Client: My target is CcmA, a bactofilin-family protein from Fibrobacter, or possibly one domain of it.

Target: MASKNEQEFTQVGRSVQVNGDIAGKTDLRIAGKVYGNVFIDGELILEKLAIIEGDVKCGTAILAGAIKGNVECNGKLILQDNAKIIGNVKAEQLVINEGAIFQGACDMNETPAGKKEKQSTTSIK

Starting nanobody: QVQLVESGGGLVQAGGSLRLSCAASGSISSILIWGWYRQAPGKQRELVAAITLAGRLKYADSVKGRFTLSRDNAKNTVYLQMNSLKPEDTAVYYCNVYADGEYWGQGTQVTVSS

A model of the two together, with the target as the first chain:
Amino acid sequence: MASKNEQEFTQVGRSVQVNGDIAGKTDLRIAGKVYGNVFIDGELILEKLAIIEGDVKCGTAILAGAIKGNVECNGKLILQDNAKIIGNVKAEQLVINEGAIFQGACDMNETPAGKKEKQSTTSIK
Amino acid sequence: QVQLVESGGGLVQAGGSLRLSCAASGSISSILIWGWYRQAPGKQRELVAAITLAGRLKYADSVKGRFTLSRDNAKNTVYLQMNSLKPEDTAVYYCNVYADGEYWGQGTQVTVSS
Repeated sequence: MASKNEQEFTQVGRSVQVNGDIAGKTDLRIAGKVYGNVFIDGELILEKLAIIEGDVKCGTAILAGAIKGNVECNGKLILQDNAKIIGNVKAEQLVINEGAIFQGACDMNETPAGKKEKQSTTSIK
Repeated sequence: QVQLVESGGGLVQAGGSLRLSCAASGSISSILIWGWYRQAPGKQRELVAAITLAGRLKYADSVKGRFTLSRDNAKNTVYLQMNSLKPEDTAVYYCNVYADGEYWGQGTQVTVSS
């Protein structure tokens, strides 16, 4: 029988600052600050006011905070309102909500034939 | 600030069904995760089911196949359909929203009699 008391996710609290890389086979919620890379295989949720300065690799991402660095998702990347990315993005799908700021190039994982190599998506206001 | 209004709890016989509802208002565009936790007397609060903004669903192993979480974005509501209820499902069920902070409903009692 699987445990009934397991915590389903790993999180970095609002008051926490990480100086170094985070890596693992997990989903991850970040409310604090990370000065380093974040390499996970699950879903990254970056909360409002949270900051990552470093590169990110993940399965999917929901960003309400700020990233200064490159972001690579195997799937969907959602920029919530007032989220900020300064850096390049590689993802299969990119959703940019009103008020988000994205400064960099976007490469959505291409299907064969006819798909352009790069697509830049500006903030929609 | 997110406000949560829960409904649907009650007393039901084993094998029966209930549907819990949780309607959200306020800063709902900031919701990242929405779901249900439960707490039985003398036990730790545990996740029952959650859905993320990206559409990923998580269920506790003990409820898989019996409970279904769904989200109606037009009504800003999540539903927890609870089928094949067992006495072990007896608990206070809490709606939970993770957004610009964490918000909890007041809880609704679900009692499953044998």

What is the site like?

Consultant: The target offers hydrophobic Ile45, Ile62 and Ile78, with Asp27, Arg29, Glu43, Glu47 and Gln80 around them. Numbering is sequential along each chain, not an antibody scheme. Every structure and outcome here is computed, not measured.

Client: Take L32T/A54F/Y98I. The binder's Leu32 touches target Ile45 and Gln80, Ala54 touches Ile62, and Tyr98 lies against Arg29 and hydrogen-bonds to Glu47. Is this expected to enhance or reduce affinity?

Consultant: Expected to reduce it greatly. No reliable binding mode emerges, and no single mutation can be blamed.

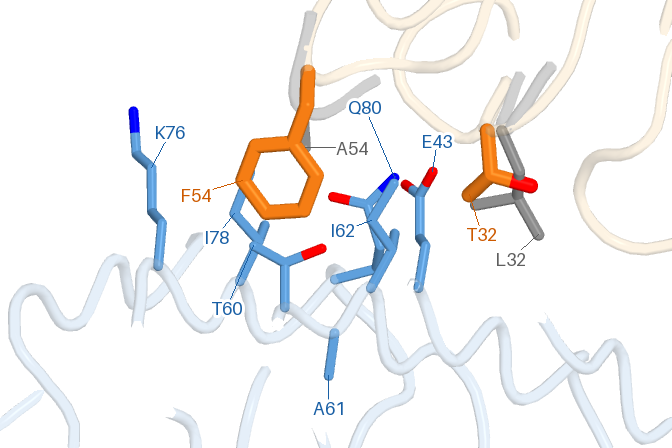
A54F and L32T near target Ile62, Ile78 and Gln80, with old side chains gray, new ones orange and target residues blue. These views use one predicted model apiece and draw its polar contacts as dashes; the text goes by what most predictions agree on, which may be fewer bonds.

Client: What happens to affinity with A54L alone, at that CDR2 contact with target Ile62?

Consultant: Predicted affinity rises. Leu54 reaches target Lys76 and Ile78 as well as Ile62, probably burying greasy surface that alanine leaves exposed. This becomes the working design.

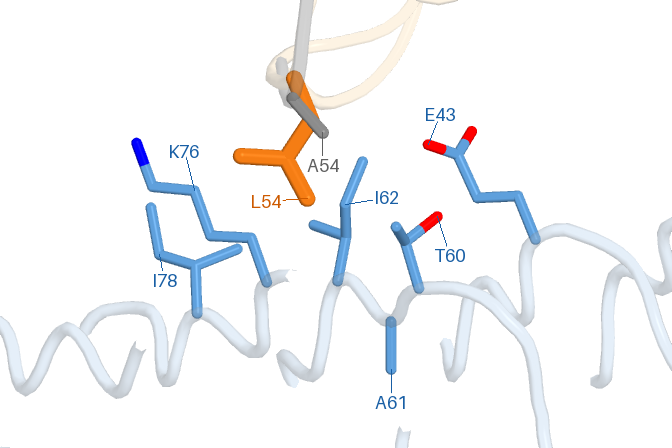
A54L with target Ile62, Lys76 and Ile78.

Client: In CDR3, Tyr98 now contacts only target Glu47. Is complex formation favoured or disfavoured by Y98D?

Consultant: Neither, in the predictions. Asp98 forms a salt bridge with target Arg29 but sits near the like-charged Glu47, so the effects may cancel. Tyr98 stays.

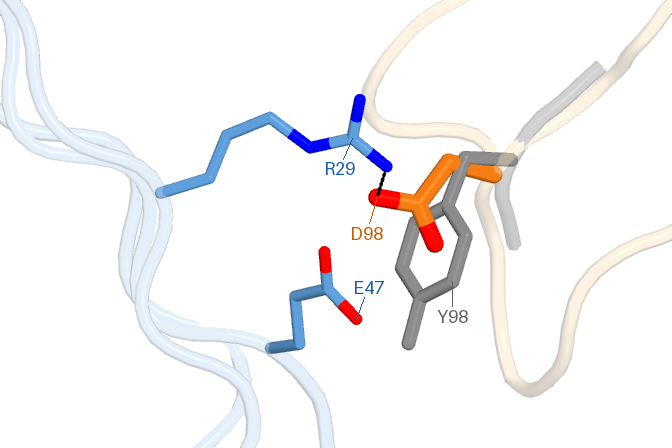
Y98D with target Arg29 and Glu47.

Client: Y98K replaces the same Glu47 partner. Would dropping it from the panel mean missing a better binder?

Consultant: No, predicted binding declines. Lys98 loses the hydrogen bond and lies against target Arg29, where the positive charges probably repel.

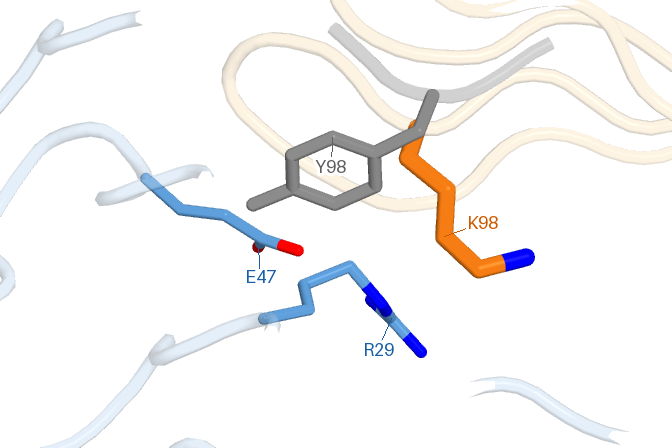
Y98K with target Arg29 and Glu47.

Client: Leu54 rests on target Ile62, Lys76 and Ile78. L54F: keep or toss?

Consultant: Toss; predicted binding worsens sharply, with no dependable pose. This spot seems to suit something larger than alanine, but not a rigid ring.

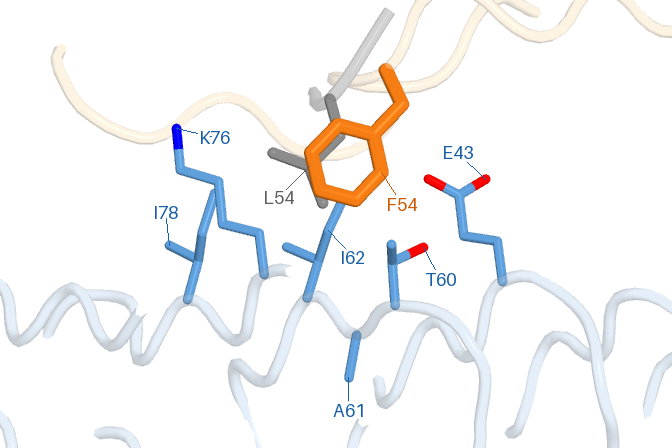
L54F with target Ile62, Lys76 and Ile78.

Client: CDR2's Arg56 makes a salt bridge with target Asp27 and touches Glu43. Should R56F enhance or reduce affinity?

Consultant: A large reduction is expected, and the model finds no convincing complex. Phenylalanine has no charge to offer those acidic residues.

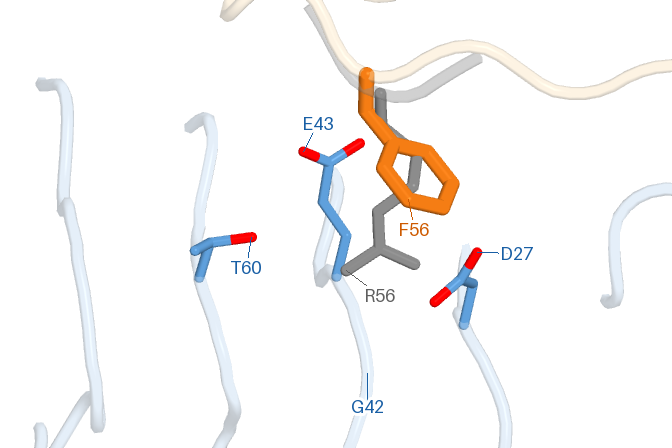
R56F, laid onto the earlier design's pose, with target Asp27 and Glu43.

Client: Leu53, also in CDR2, sits against target Ile62 and Gln80. What does L53Y do to affinity?

Consultant: Predicted affinity falls steeply, and placement becomes uncertain. Tyrosine may fit this surface less well than leucine's compact branch.

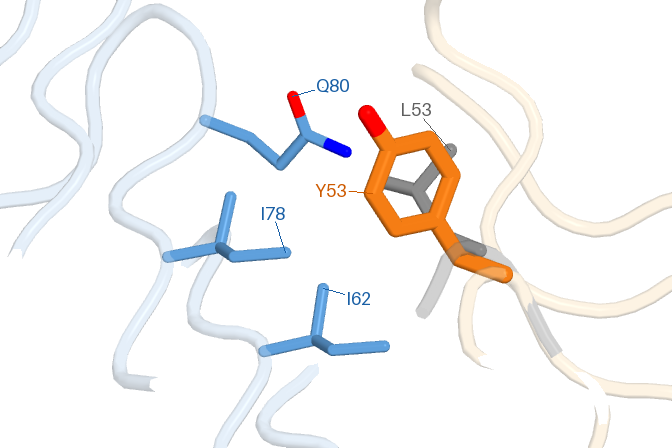
L53Y with target Ile62, Ile78 and Gln80.

Client: Asp100 in CDR3 only grazes target Lys48. Does D100A favour or disfavour the complex?

Consultant: It is strongly disfavoured in the model, leaving no reliable pose. So faint a contact doesn't explain that.

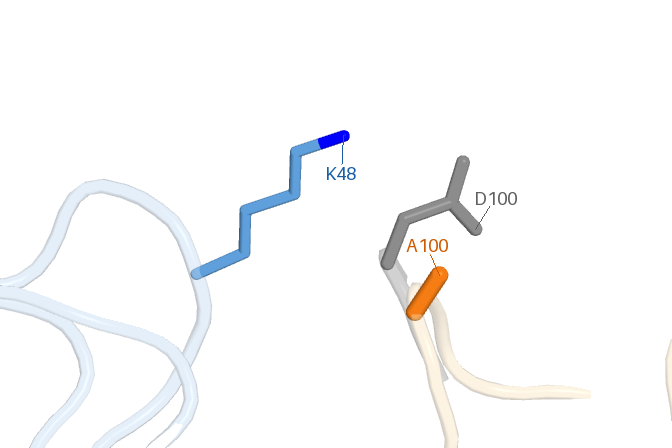
D100A with target Lys48.

Client: L53A trims the leucine facing target Ile62 and Gln80. If I skip it, do I miss a better binder?

Consultant: No, predicted binding drops heavily, without a settled pose. Since both larger and smaller residues lose, leucine's size and shape probably matter.

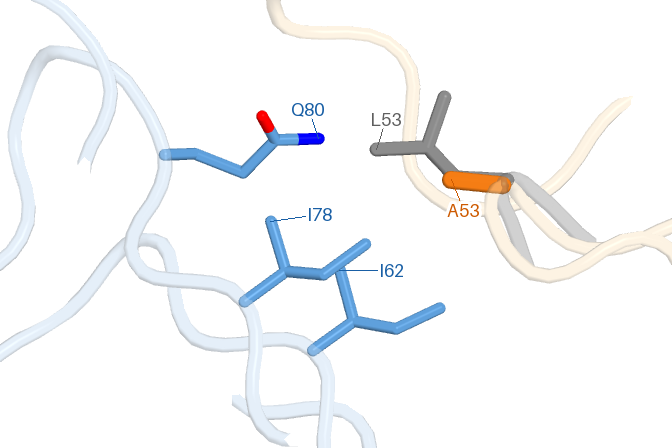
L53A with target Ile62, Ile78 and Gln80.

Client: L53Y/R56I/Y59T alters the contacts with target Ile62, Gln80, Asp27 and Glu43, plus Tyr59's faint brush with target Gln7. Keep or toss?

Consultant: Toss; modelled binding is far worse, with no trustworthy arrangement. L53Y does that alone, so little can be inferred about the others.

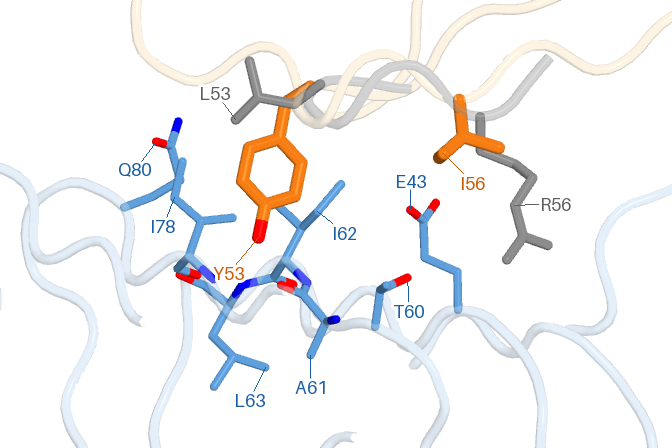
R56I and L53Y, laid onto the earlier design's pose, with target Glu43, Ile62 and Gln80.

Client: Is Y59F, at that marginal Gln7 contact, expected to enhance or reduce affinity?

Consultant: Expected to do neither. Phe59 makes no lasting contact with the target, suggesting the hydroxyl contributes little. The working design still carries only A54L.

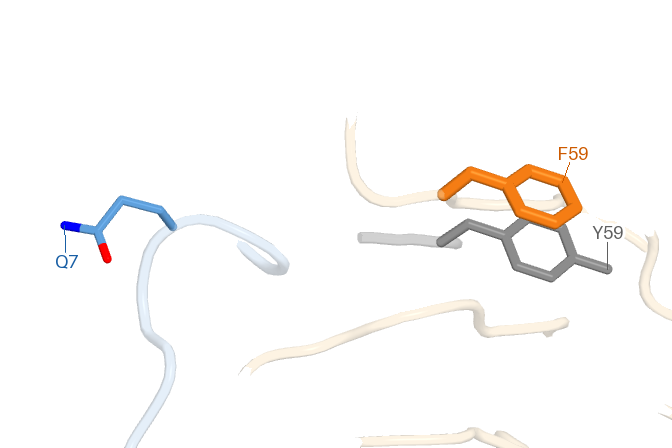
Y59F with target Gln7.

Client: Ile33 in CDR1 touches target Phe9, Arg29 and Ile45. Lys58 touches Phe9 and pairs with Asp27, while Tyr98 bonds to Glu47. What happens to affinity with I33E/K58R/Y98S?

Consultant: Predicted affinity rises, and the pose shifts. Glu33 forms a salt bridge with target Arg29, and Ser98 hydrogen-bonds to it. Arg58 keeps Phe9 but not the Asp27 bridge, and binder Leu32 moves from Gln80 to Ile45 and Glu47. Giving Arg29 polar partners plausibly helps, though no mutation is isolated. All three join the working design.

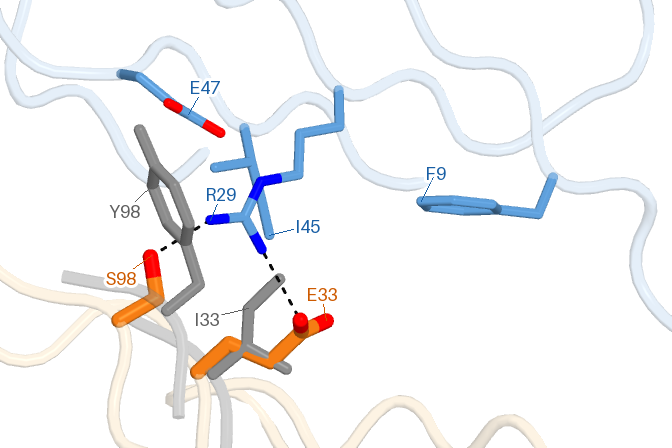
I33E and Y98S with target Phe9, Arg29, Ile45 and Glu47.

Client: Asp100 still just skims target Lys48. Is the complex favoured or disfavoured by D100N?

Consultant: Favoured, by prediction. Asn100 hardly touches Lys48 either, so local contacts don't explain it. Elsewhere, binder Ser30 engages target Gln80 and Asp81's backbone, and Leu32 reaches Ile62, while Ser29 loses its bond to Gln80. The effect may be indirect. D100N is carried forward.

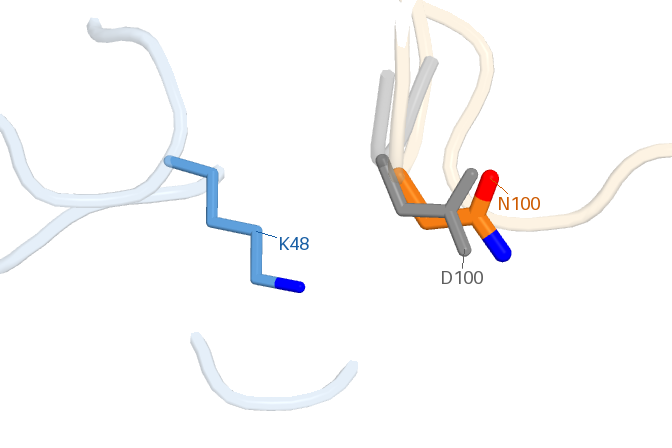
D100N with target Lys48.

Client: Arg58 leans on target Phe9, Ser98 bonds to Arg29, and Asn100 skims Lys48. Would leaving out R58K/S98K/N100D mean missing a better binder?

Consultant: No, predicted binding declines sharply. Lys58 keeps Phe9 but lies near target Arg29, Lys98 touches Arg29 without the hydrogen bond, and Asp100 remains peripheral. Binder Ser30 loses its contacts. Positive charge crowding Arg29 may contribute, but the three effects can't be separated.

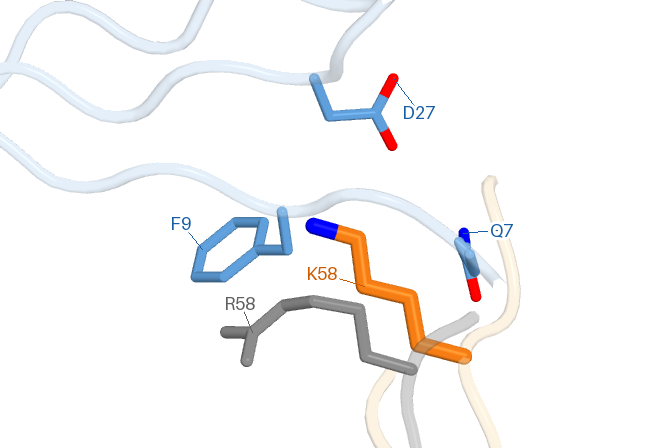
R58K with target Gln7, Phe9 and Asp27.

Client: R58N changes only that partner of target Phe9. Keep or toss?

Consultant: Toss; computed binding is much worse. Asn58 still touches Phe9, so the contacts give no clear reason. Arginine's long, flat-ended side chain may cover the ring better.

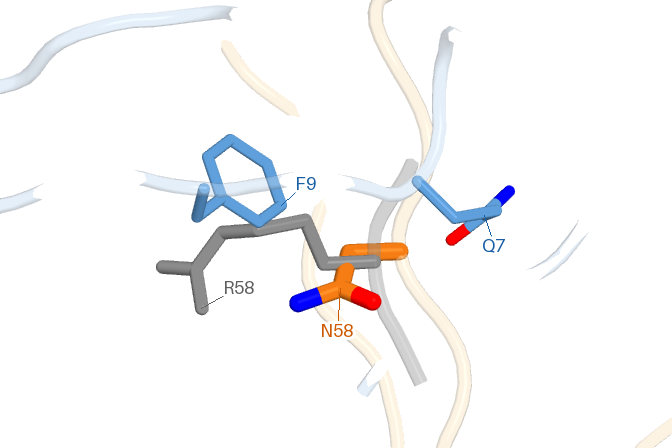
R58N with target Gln7 and Phe9.

Client: Leu32 contacts target Ile45, Glu47, Ile62 and Ala64, Arg56 contacts Asp27 and Glu43, and Tyr59 has no stable partner. Is L32H/R56K/Y59S expected to enhance or reduce affinity?

Consultant: Expected to reduce it greatly, with a shifted pose. His32 keeps only Ile45 and Glu47, Lys56 keeps the Asp27 bridge but loses Glu43, and Ser59 remains unengaged. Binder Ser30 also disengages. Reduced hydrophobic packing may matter, though no one mutation is singled out.

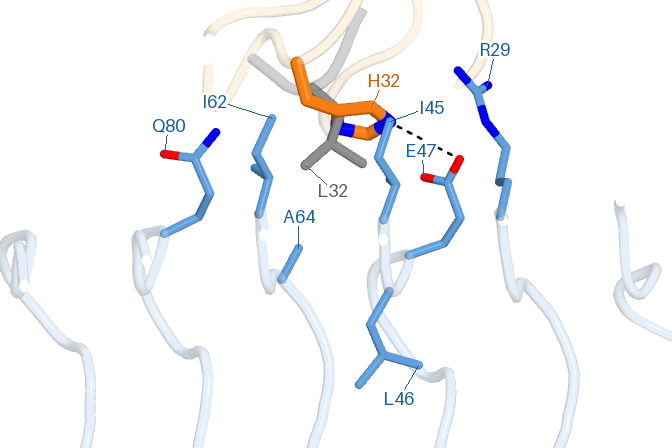
L32H with target Ile45, Glu47, Ile62 and Ala64.

Client: Which design is best overall?

Consultant: The one carrying I33E/A54L/K58R/Y98S/D100N. It has a confidently modelled interface and is predicted to bind far better than the start.

Final sequence: QVQLVESGGGLVQAGGSLRLSCAASGSISSILEWGWYRQAPGKQRELVAAITLLGRLRYADSVKGRFTLSRDNAKNTVYLQMNSLKPEDTAVYYCNVSANGEYWGQGTQVTVSS

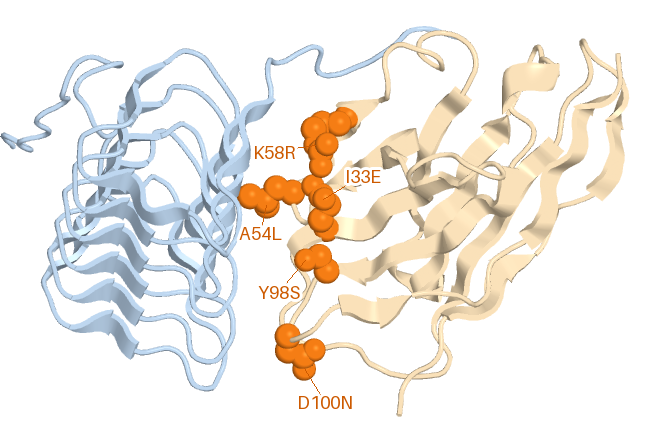
The final complex, target pale blue and binder pale orange, with side chains that differ from the start as orange spheres.

Client: So what does this target want?

Consultant: The predictions favour binder leucines at 32, 53 and 54, covering target Ile45, Ile62 and Ile78. They favour Arg56 facing Asp27 and Glu43, Thr52 bonding to Glu43, and Arg58 on Phe9. Target Arg29 suits acidic or small polar partners, here Glu33, Ser98 and Glu102, while binder Ser30 and Ile31 hold the Gln80 edge. Asparagine is preferred at 100, for unclear reasons. The predictions argue against aromatic rings at 53, 54 or 56, alanine at 53 or 100, asparagine at 58, and lysine at 98 beside Arg29.